The target was an HMA (heavy-metal-associated) domain-containing protein from an unclassified Pseudoalteromonas, possibly one domain of a longer chain, and the binder was a 120-residue nanobody.

Target sequence: MMKFNVANMSCDHCTAAIAKSLFALDEDAKLTFDVAHSSVSIESKLSVEEVTAAIKEAGYDASEAKVSCCSPSNSCH

Starting nanobody: QVQLQESGGGLVQAGGSLRLSCAASGSLSGFLLVGWYRQAPGKEREQVAGISIIRRTRYADSVKGRFTISRDNDTVYLQMNSLKPEDTAVYYCAASLSYDRGFDFENAYWGQGTQVTVSS

Predicted complex (target, then binder):
Amino acid sequence: MMKFNVANMSCDHCTAAIAKSLFALDEDAKLTFDVAHSSVSIESKLSVEEVTAAIKEAGYDASEAKVSCCSPSNSCH
Amino acid sequence: QVQLQESGGGLVQAGGSLRLSCAASGSLSGFLLVGWYRQAPGKEREQVAGISIIRRTRYADSVKGRFTISRDNDTVYLQMNSLKPEDTAVYYCAASLSYDRGFDFENAYWGQGTQVTVSS
């Protein structure tokens, strides 16, 4: 399970472009877009690097969202 | 905010045809999965057909060969041929920003529904 923050993911065409790029690499991917938070969650055989490259190929900058379980002070990075 | 509006329902004789349409307040082009559900009186809502953003389709066994789903940027359609009285139901359009191979409409947006009545 991977989650990415995607810059400028504010239009309907953005999700289409990203989804098509990812499905070209992994037709079995499970995708969930959250446009309000500019994020996408992915279950796939692809690596973080491969997913990042696919989103960039679709025309969008992406960074992996942190999964934090570290500190009760919420300072994990 | 997305609002879906169905149209094309009505009364039809068995063996007839109807074409349902569903439009979004903006565009359907960004939805990974769009489709149709139906609910007959006293029954659970059931999936009728779905189409993914890459045009993969899924149909309920009860409608295969009779119903055809299609989509464009603005609208999803359900062509219903060879209608039977058991097809009588309220038909709902659904659209989702999620997709998996199971065609599960998680966190979907739903229309208000359109009545289809097939008389014998």
């Amino acid at each position: 399970m991977m989650k990415f923050n995607v810059a400028n993911m504010s239009c309907d065409h953005c999700t289409a472009a990203i989804a098509k790029s990812l499905f070209a690499l992994d037709e079995d991917a499970k995708l969930t877009f959250d446009v309000a938070h500019s994020s996408v969650s992915i279950e796939s055989k692809l690596s973080v690097e491969e997913v990042t490259a696919a989103i960039k190929e679709a025309g969008y900058d992406a960074s992996e969202a942190k999964v934090s379980c570290c500190s009760p002070s919420n300072s994990c990075h | 905010q997305v609002q879906l509006q169905e149209s094309g329902g009505g009364l039809v004789q068995a063996g007839g045809s109807l074409r349902l349409s569903c439009a979004a307040s903006g565009s359907l082009s960004g939805f990974l999965l769009v489709g149709w559900y139906r609910q007959a009186p006293g029954k659970e809502r059931e999936q009728v057909a779905g189409i993914s953003i890459i045009r993969r389709t899924r149909y309920a066994d009860s409608v295969k060969g009779r119903f055809t789903i299609s989509r464009d940027n603005d609208t999803v359609y359900l062509q219903m041929n060879s209608l039977k009285p058991e097809d009588t139901a309220v038909y709902y359009c659904a659209a989702s920003l999620s997709y998996d191979r199971g065609f599960d409409f998680e966190n979907a947006y739903w229309g208000q529904g359109t009545q289809v009545t097939v008389s014998s």

The site spanned a helical face from target Asp12 to Phe23, a loop bearing Glu27 and Asp28, and a strand from Lys30 to Phe33. Numbering runs sequentially along each chain, without an antibody scheme. All structures and binding outcomes here were computed, not measured.

## Mutant 1

In p.Ser27Asn+p.Gly30Ser, both mutations lay in the binder's CDR1, where Ser27 grazed target Asp12 and the Gly30 backbone hydrogen-bonded to target Thr15. The predicted outcome was a less stable complex. Both contacts survived, so the contacts did not explain the decline.

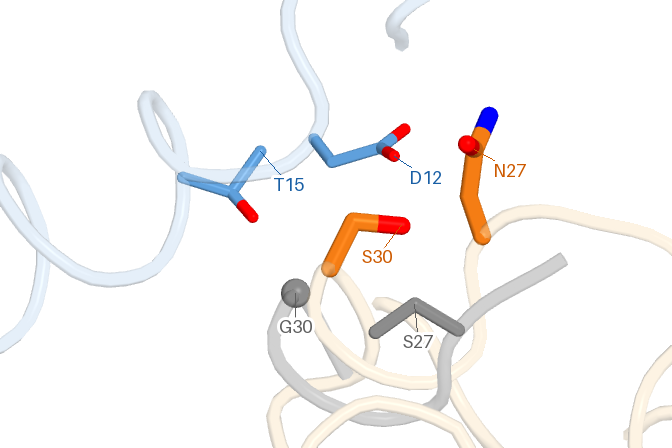
The p.Ser27Asn+p.Gly30Ser mutations near Asp12 and Thr15, with old side chains gray, new ones orange and target residues blue. These views use one predicted model apiece and draw its polar contacts as dashes; the text counts only contacts that most of the models share.

## Mutant 2

The p.Leu32Phe mutation replaced a CDR1 leucine resting against target Ala19, Leu31 and Phe33. The variant was predicted to bind far less tightly than the starting design. It had no reliable pose. Phenylalanine is also hydrophobic, which suggested that its larger, rigid ring did not fit between helix and strand.

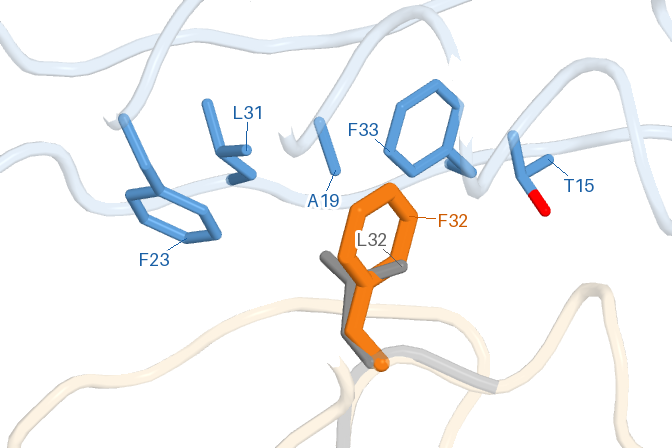
The p.Leu32Phe mutation overlaid on the earlier pose, near target Ala19, Leu31 and Phe33.

## Mutant 3

In p.Leu32Asp+p.Leu97Val, the same leucine changed along with CDR3 Leu97, which lay against target Phe33 and shared a backbone hydrogen bond with it. Per the model, recognition was severely impaired. The binder could not be placed with confidence. Burying a carboxylate among nonpolar residues was probably costly, although the shorter valine may also have contributed.

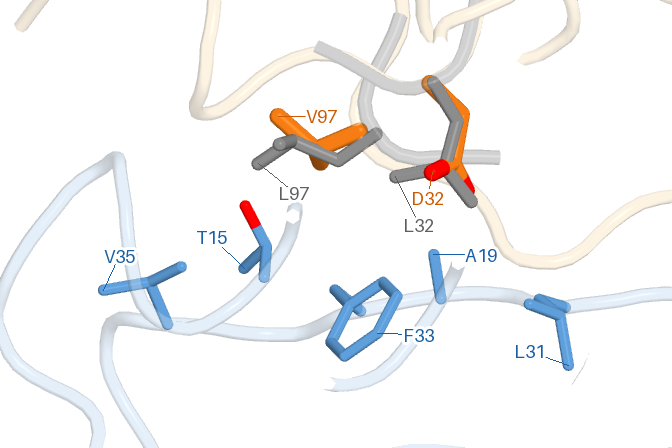
The p.Leu32Asp+p.Leu97Val mutations overlaid on the earlier pose, near target Ala19, Leu31 and Phe33.

## Mutant 4

The p.Tyr99Asn mutation removed a CDR3 ring that contacted target Phe23, at a position whose backbone bonded to that of target Leu31. With it applied, binding was expected to weaken. The pose became uncertain. Asparagine could in principle keep the backbone bond, so lost aromatic packing was the likelier cause.

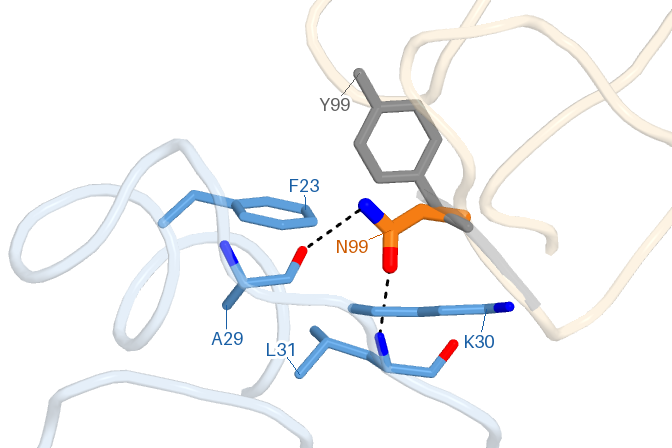
The p.Tyr99Asn mutation near target Phe23, Lys30 and Leu31.

## Mutant 5

The p.Gly30Asn+p.Ser98Gln pair changed the glycine bonded to target Thr15 and a CDR3 serine that touched and hydrogen-bonded to target Thr32. Predicted binding was worse than that of the starting design. Binder Asn30 added hydrogen bonds to target Asp12, Thr15 and Ala16, while Gln98 kept only packing against Thr32. Polar groups must shed water to bond, so the extra bonds may have paid little.

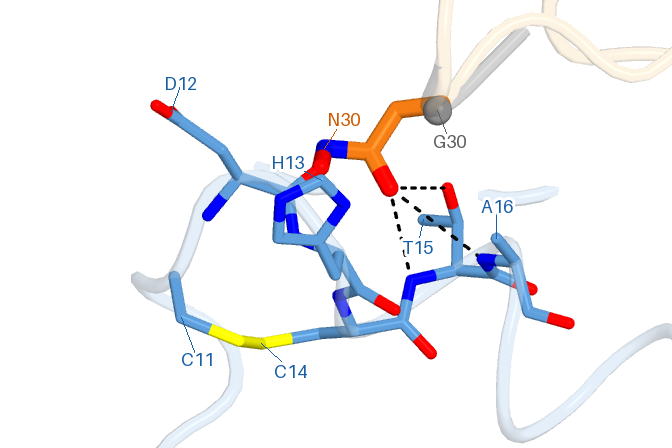
The p.Gly30Asn mutation near target Asp12, His13, Thr15 and Ala16.

## Mutant 6

In p.Gly30Asp+p.Asp100Val, the glycine beside target Thr15 changed with CDR3 Asp100, which lay against target Lys30. The pair lowered predicted affinity. No dependable pose emerged. Placing an acid near target Asp12 and removing one beside Lys30 could each have been electrostatically unfavorable.

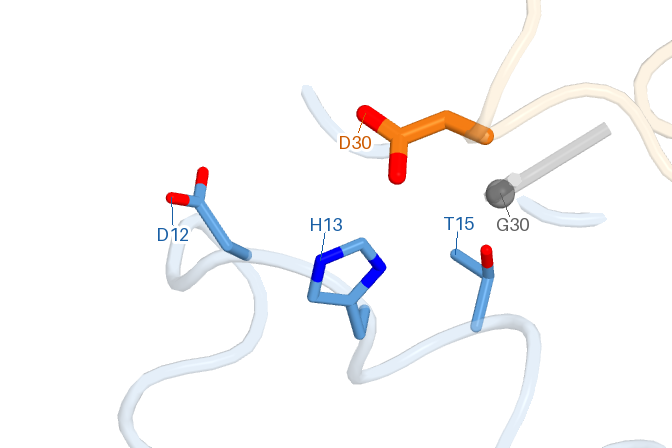
The p.Gly30Asp mutation near target Asp12, His13 and Thr15.

## Mutant 7

The p.Ser29Ala+p.Phe31Met pair altered two CDR1 residues: Ser29 brushed target Asp12, His13 and Ala16, and Phe31 had no lasting target contact. The computed outcome was a more stable complex, and this became the best design so far. Binder Ala29 still brushed Asp12 and Ala16, and Met31 made no consistent contact. The contacts offered no explanation, though the loop may have settled more favorably.

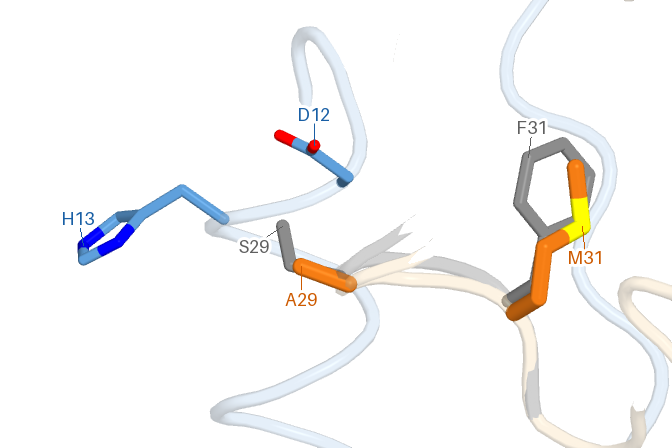
The p.Ser29Ala+p.Phe31Met mutations near target Asp12 and His13.

## Mutant 8

In p.Gly30Tyr+p.Ile54Trp, aromatic residues replaced the glycine bonded to target Thr15 and a CDR2 isoleucine touching target Phe23. The variant was predicted to bind much less tightly than the best design so far. Its placement was unresolved. Either large ring could have crowded the helix.

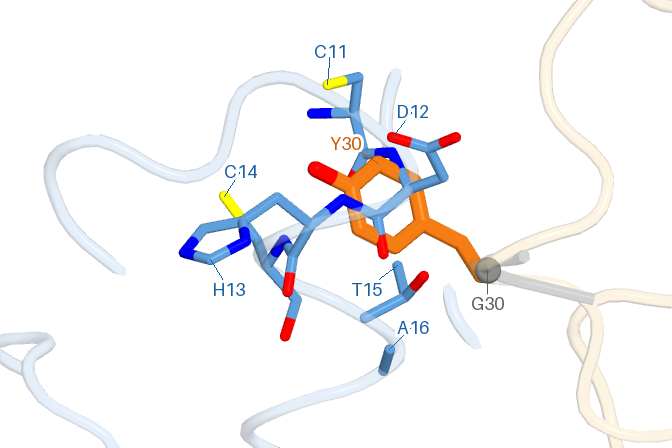
The p.Gly30Tyr mutation overlaid on the earlier pose, near target Asp12, Thr15 and Ala16.

## Mutant 9

The p.Ile54His mutation changed only the isoleucine against target Phe23. Per the model, it enhanced recognition, and it was carried forward. Binder His54 kept the Phe23 contact, reached target Glu27 and hydrogen-bonded to its backbone. A compact ring with polar nitrogens apparently suited this boundary between an aromatic side chain and an exposed loop.

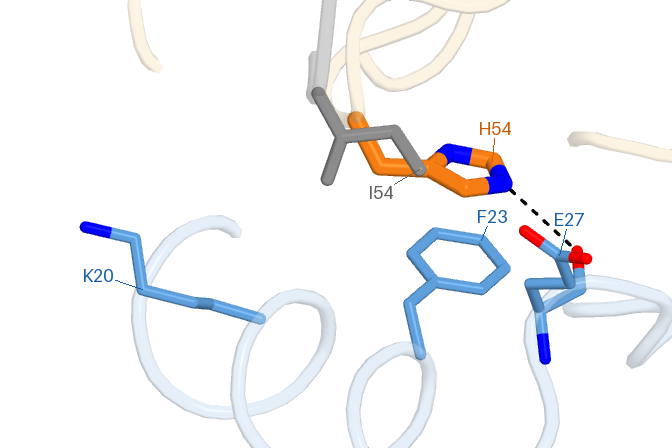
The p.Ile54His mutation near target Lys20, Phe23 and Glu27.

## Mutant 10

The p.His54Trp+p.Ser98Thr pair replaced the histidine spanning target Phe23 and Glu27 and the serine bonded to target Thr32. With both applied, binding was expected to weaken sharply. No trustworthy pose remained. Tryptophan may have been too large for the histidine's place, as in mutant 8, but neither mutant tested it alone.

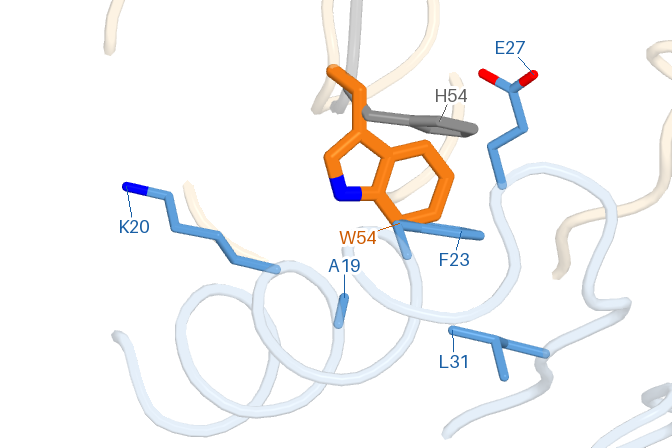
The p.His54Trp mutation overlaid on the earlier pose, near target Phe23 and Glu27.

## Mutant 11

In p.Gly30Ser+p.His54Ile, the glycine bonded to target Thr15 changed, and the histidine at target Phe23 and Glu27 reverted to isoleucine. Predicted binding was far worse than that of the best design so far. Binder Ser30 kept the backbone bond and touched target Asp12, but Ile54 reached only Phe23. Binder Leu32 lost target Ala19, and binder Arg56 lost a salt bridge to target Asp28. A new bridge from binder Asp100 to target Lys30 evidently did not compensate.

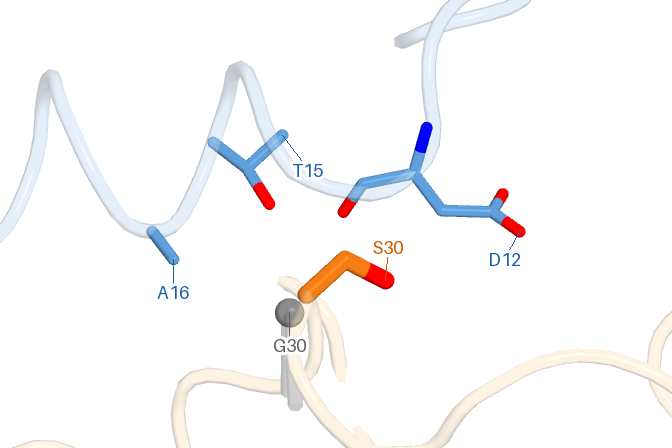
The p.Gly30Ser mutation near target Asp12, Thr15 and Ala16.

## Mutant 12

The p.Ser98Met+p.Arg101His pair changed the serine bonded to target Thr32 and a CDR3 arginine salt-bridged to target Asp28. It reduced modelled affinity. Binder Met98 touched Thr32 without a hydrogen bond, and His101 only skimmed target Asp28 and Lys30. Histidine, shorter and mostly neutral, was probably a poor substitute for arginine's charge.

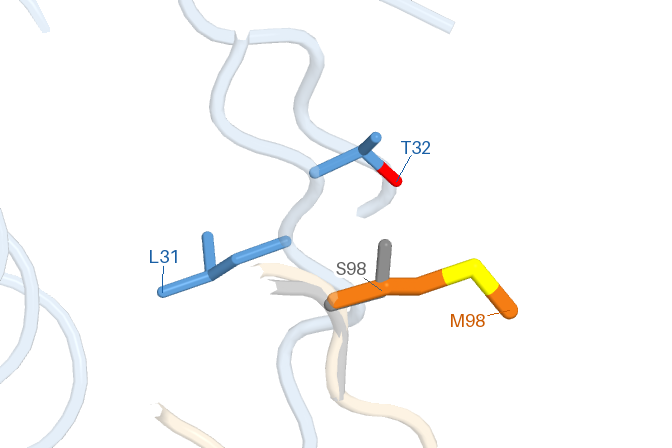
The p.Ser98Met mutation near target Leu31 and Thr32.

## Mutant 13

In p.Ser27Tyr+p.Ser98Asn, binder Ser27, by then without a persistent contact, changed with the serine bonded to target Thr32. The predicted outcome was a destabilized complex. Binder Tyr27 lay against target Asp12 and Asn98 against Thr32, but the hydrogen bond disappeared, as did the bridge from binder Arg101 to target Asp28. These losses may have outweighed the added packing.

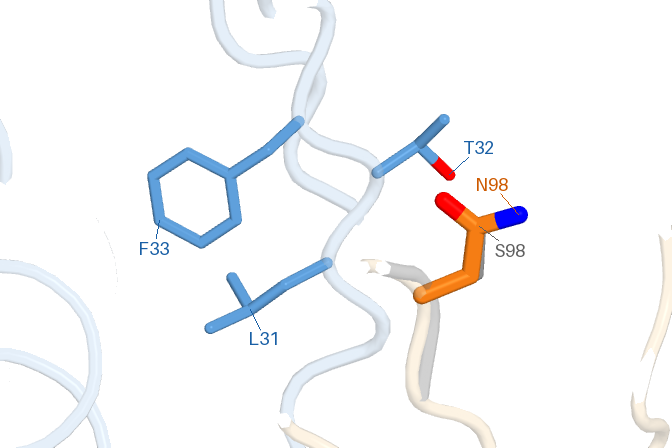
The p.Ser98Asn mutation near target Leu31, Thr32 and Phe33.

## Mutant 14

The p.His54Asn+p.Arg101Trp pair replaced the histidine at target Phe23 and Glu27 and the arginine paired with target Asp28. The variant was expected to bind far less tightly than the best design so far. It lacked a credible pose. Losing both a ring and a positive charge plausibly loosened the hold on this acidic loop.

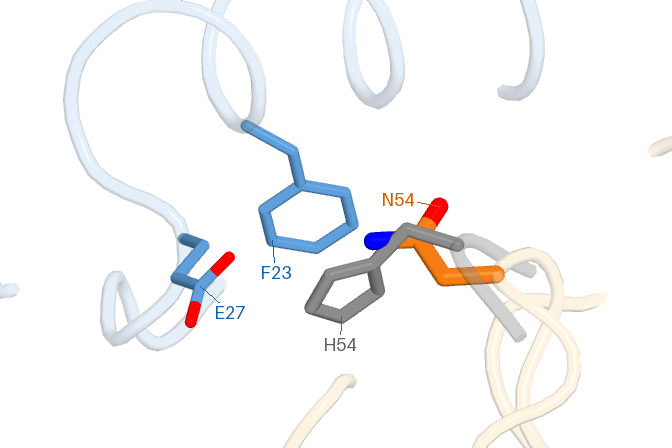
The p.His54Asn mutation near target Phe23 and Glu27.

## Mutant 15

In p.Leu32Tyr+p.Asp100Trp, rings replaced the leucine among target Ala19, Leu31 and Phe33 and the aspartate beside target Lys30. Per the model, recognition was greatly impaired. The binder's position was uncertain. Since phenylalanine alone had been disruptive at binder position 32, tyrosine probably fitted poorly too, whatever the tryptophan did.

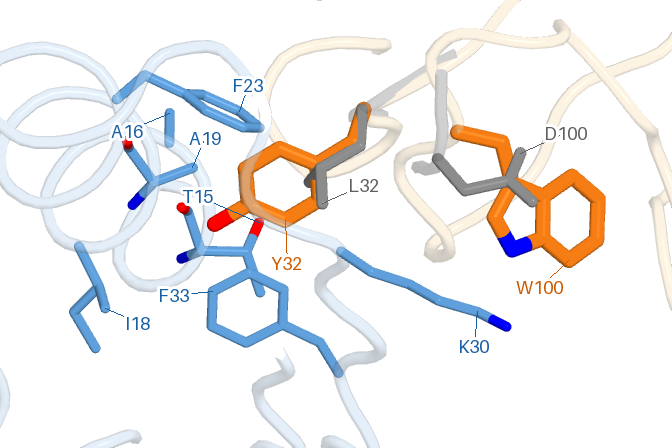
The p.Leu32Tyr+p.Asp100Trp mutations overlaid on the earlier pose, near target Ala19, Lys30 and Phe33.

## Mutant 16

The p.Gly30Ser+p.Asp100Thr pair again changed the glycine bonded to target Thr15 and the aspartate against target Lys30. With these applied, binding was expected to weaken greatly. Binder Thr100 still touched Lys30, but Ser30 only grazed target Asp12 and Thr15. Binder His54 lost its packing on target Glu27, and binder Arg56 its bond to that residue's backbone, suggesting a shift across the interface.

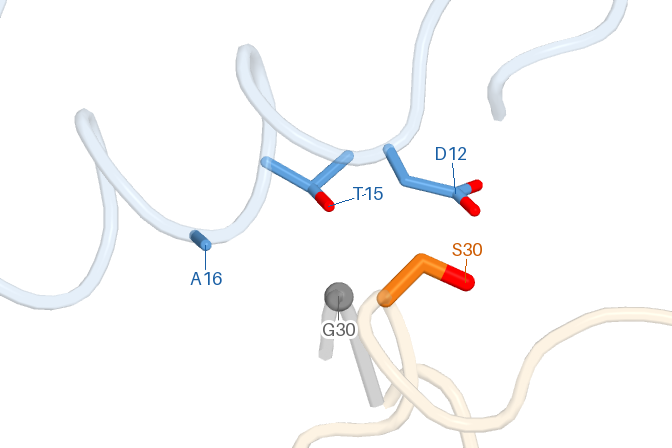
The p.Gly30Ser mutation near target Asp12, Thr15 and Ala16.

## Mutant 17

In p.Ser98Tyr+p.Tyr99Phe, neighboring CDR3 residues changed: the serine at target Thr32 and the tyrosine at target Phe23 and Leu31. Predicted binding was much worse than that of the best design so far. No convincing pose was found. Phenylalanine preserved the ring at 99, making bulk at 98 the likelier problem, though the lost hydroxyl could have mattered.

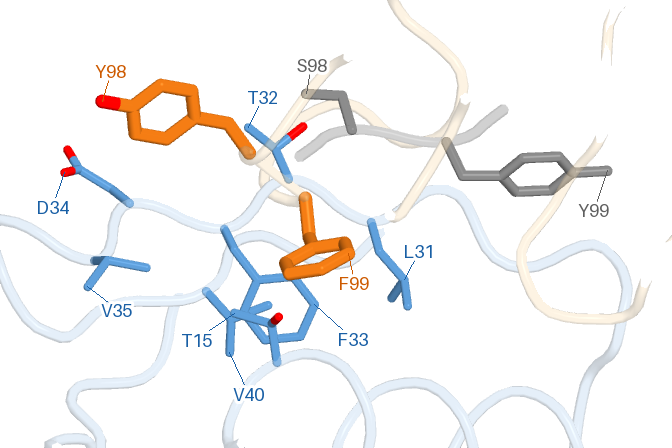
The p.Ser98Tyr+p.Tyr99Phe mutations overlaid on the earlier pose, near target Leu31, Thr32 and Phe33.

## Mutant 18

The p.Ser96Thr+p.Ser98Val pair changed CDR3 Ser96, which had no regular target contact, and the serine bonded to target Thr32. It raised predicted affinity and was kept. Binder Thr96 still made no steady contact, Val98 packed against Thr32 without a hydrogen bond, and binder Glu106 regained a salt bridge to target Lys30 seen in the starting design. Both new residues are beta-branched and may have favored an extended backbone alongside the target strand. Threonine at 98 had not shown this benefit, but it had been paired with Trp54.

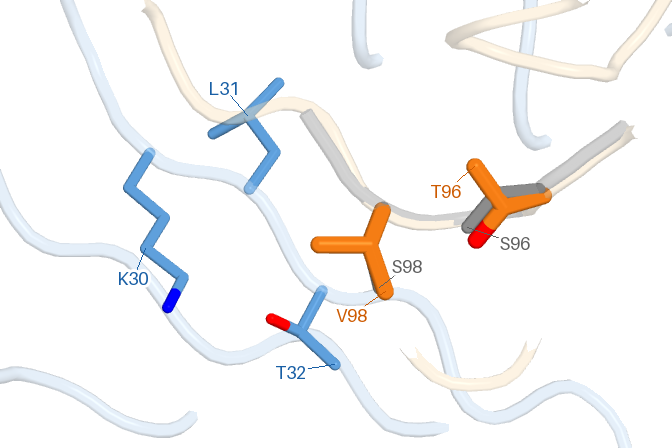
The p.Ser96Thr+p.Ser98Val mutations near target Lys30, Leu31 and Thr32.

## The resulting design

Mutant 18 was the best overall, carrying p.Ser29Ala+p.Phe31Met+p.Ile54His+p.Ser96Thr+p.Ser98Val. Its interface was confidently modelled, and its predicted binding was far better than that of the starting design.

Final nanobody: QVQLQESGGGLVQAGGSLRLSCAASGSLAGMLLVGWYRQAPGKEREQVAGISIHRRTRYADSVKGRFTISRDNDTVYLQMNSLKPEDTAVYYCAATLVYDRGFDFENAYWGQGTQVTVSS

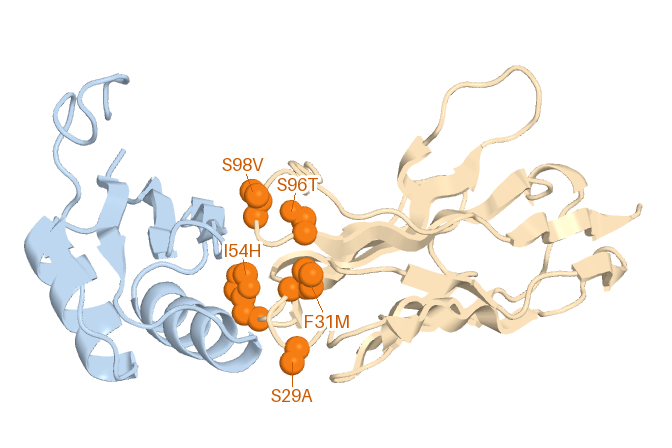
The whole final complex, with the target pale blue, the binder pale orange and side chains differing from the start as orange spheres.

The predictions favored a closely fitted hydrophobic center: binder Leu32 among target Ala19, Leu31 and Phe33, with binder Ile53 and the Tyr99 ring against target Phe23. Binder Leu97 and Tyr99 paired through their backbones with the target strand. Between them, a small branched valine at 98, accompanied by Thr96, did well without a hydrogen bond to target Thr32.

Around that center, the predictions favored histidine at binder position 54, combining packing with a bond to the target Glu27 backbone. Complementary charges completed the interface, with binder Arg56 facing target Glu27 and Asp28, and binder Asp100 and Glu106 facing target Lys30. Arg101 also appeared worth keeping, although its bridge was not among the final contacts.

The clearest changes to avoid were a ring at binder position 32 and a small polar residue in place of Tyr99. Designs with an acid at 32, tryptophan at 54, tyrosine at 98, or any replacement tried for Gly30, Asp100 or Arg101 were also predicted to bind less well, but each carried a second mutation that could have shared the blame.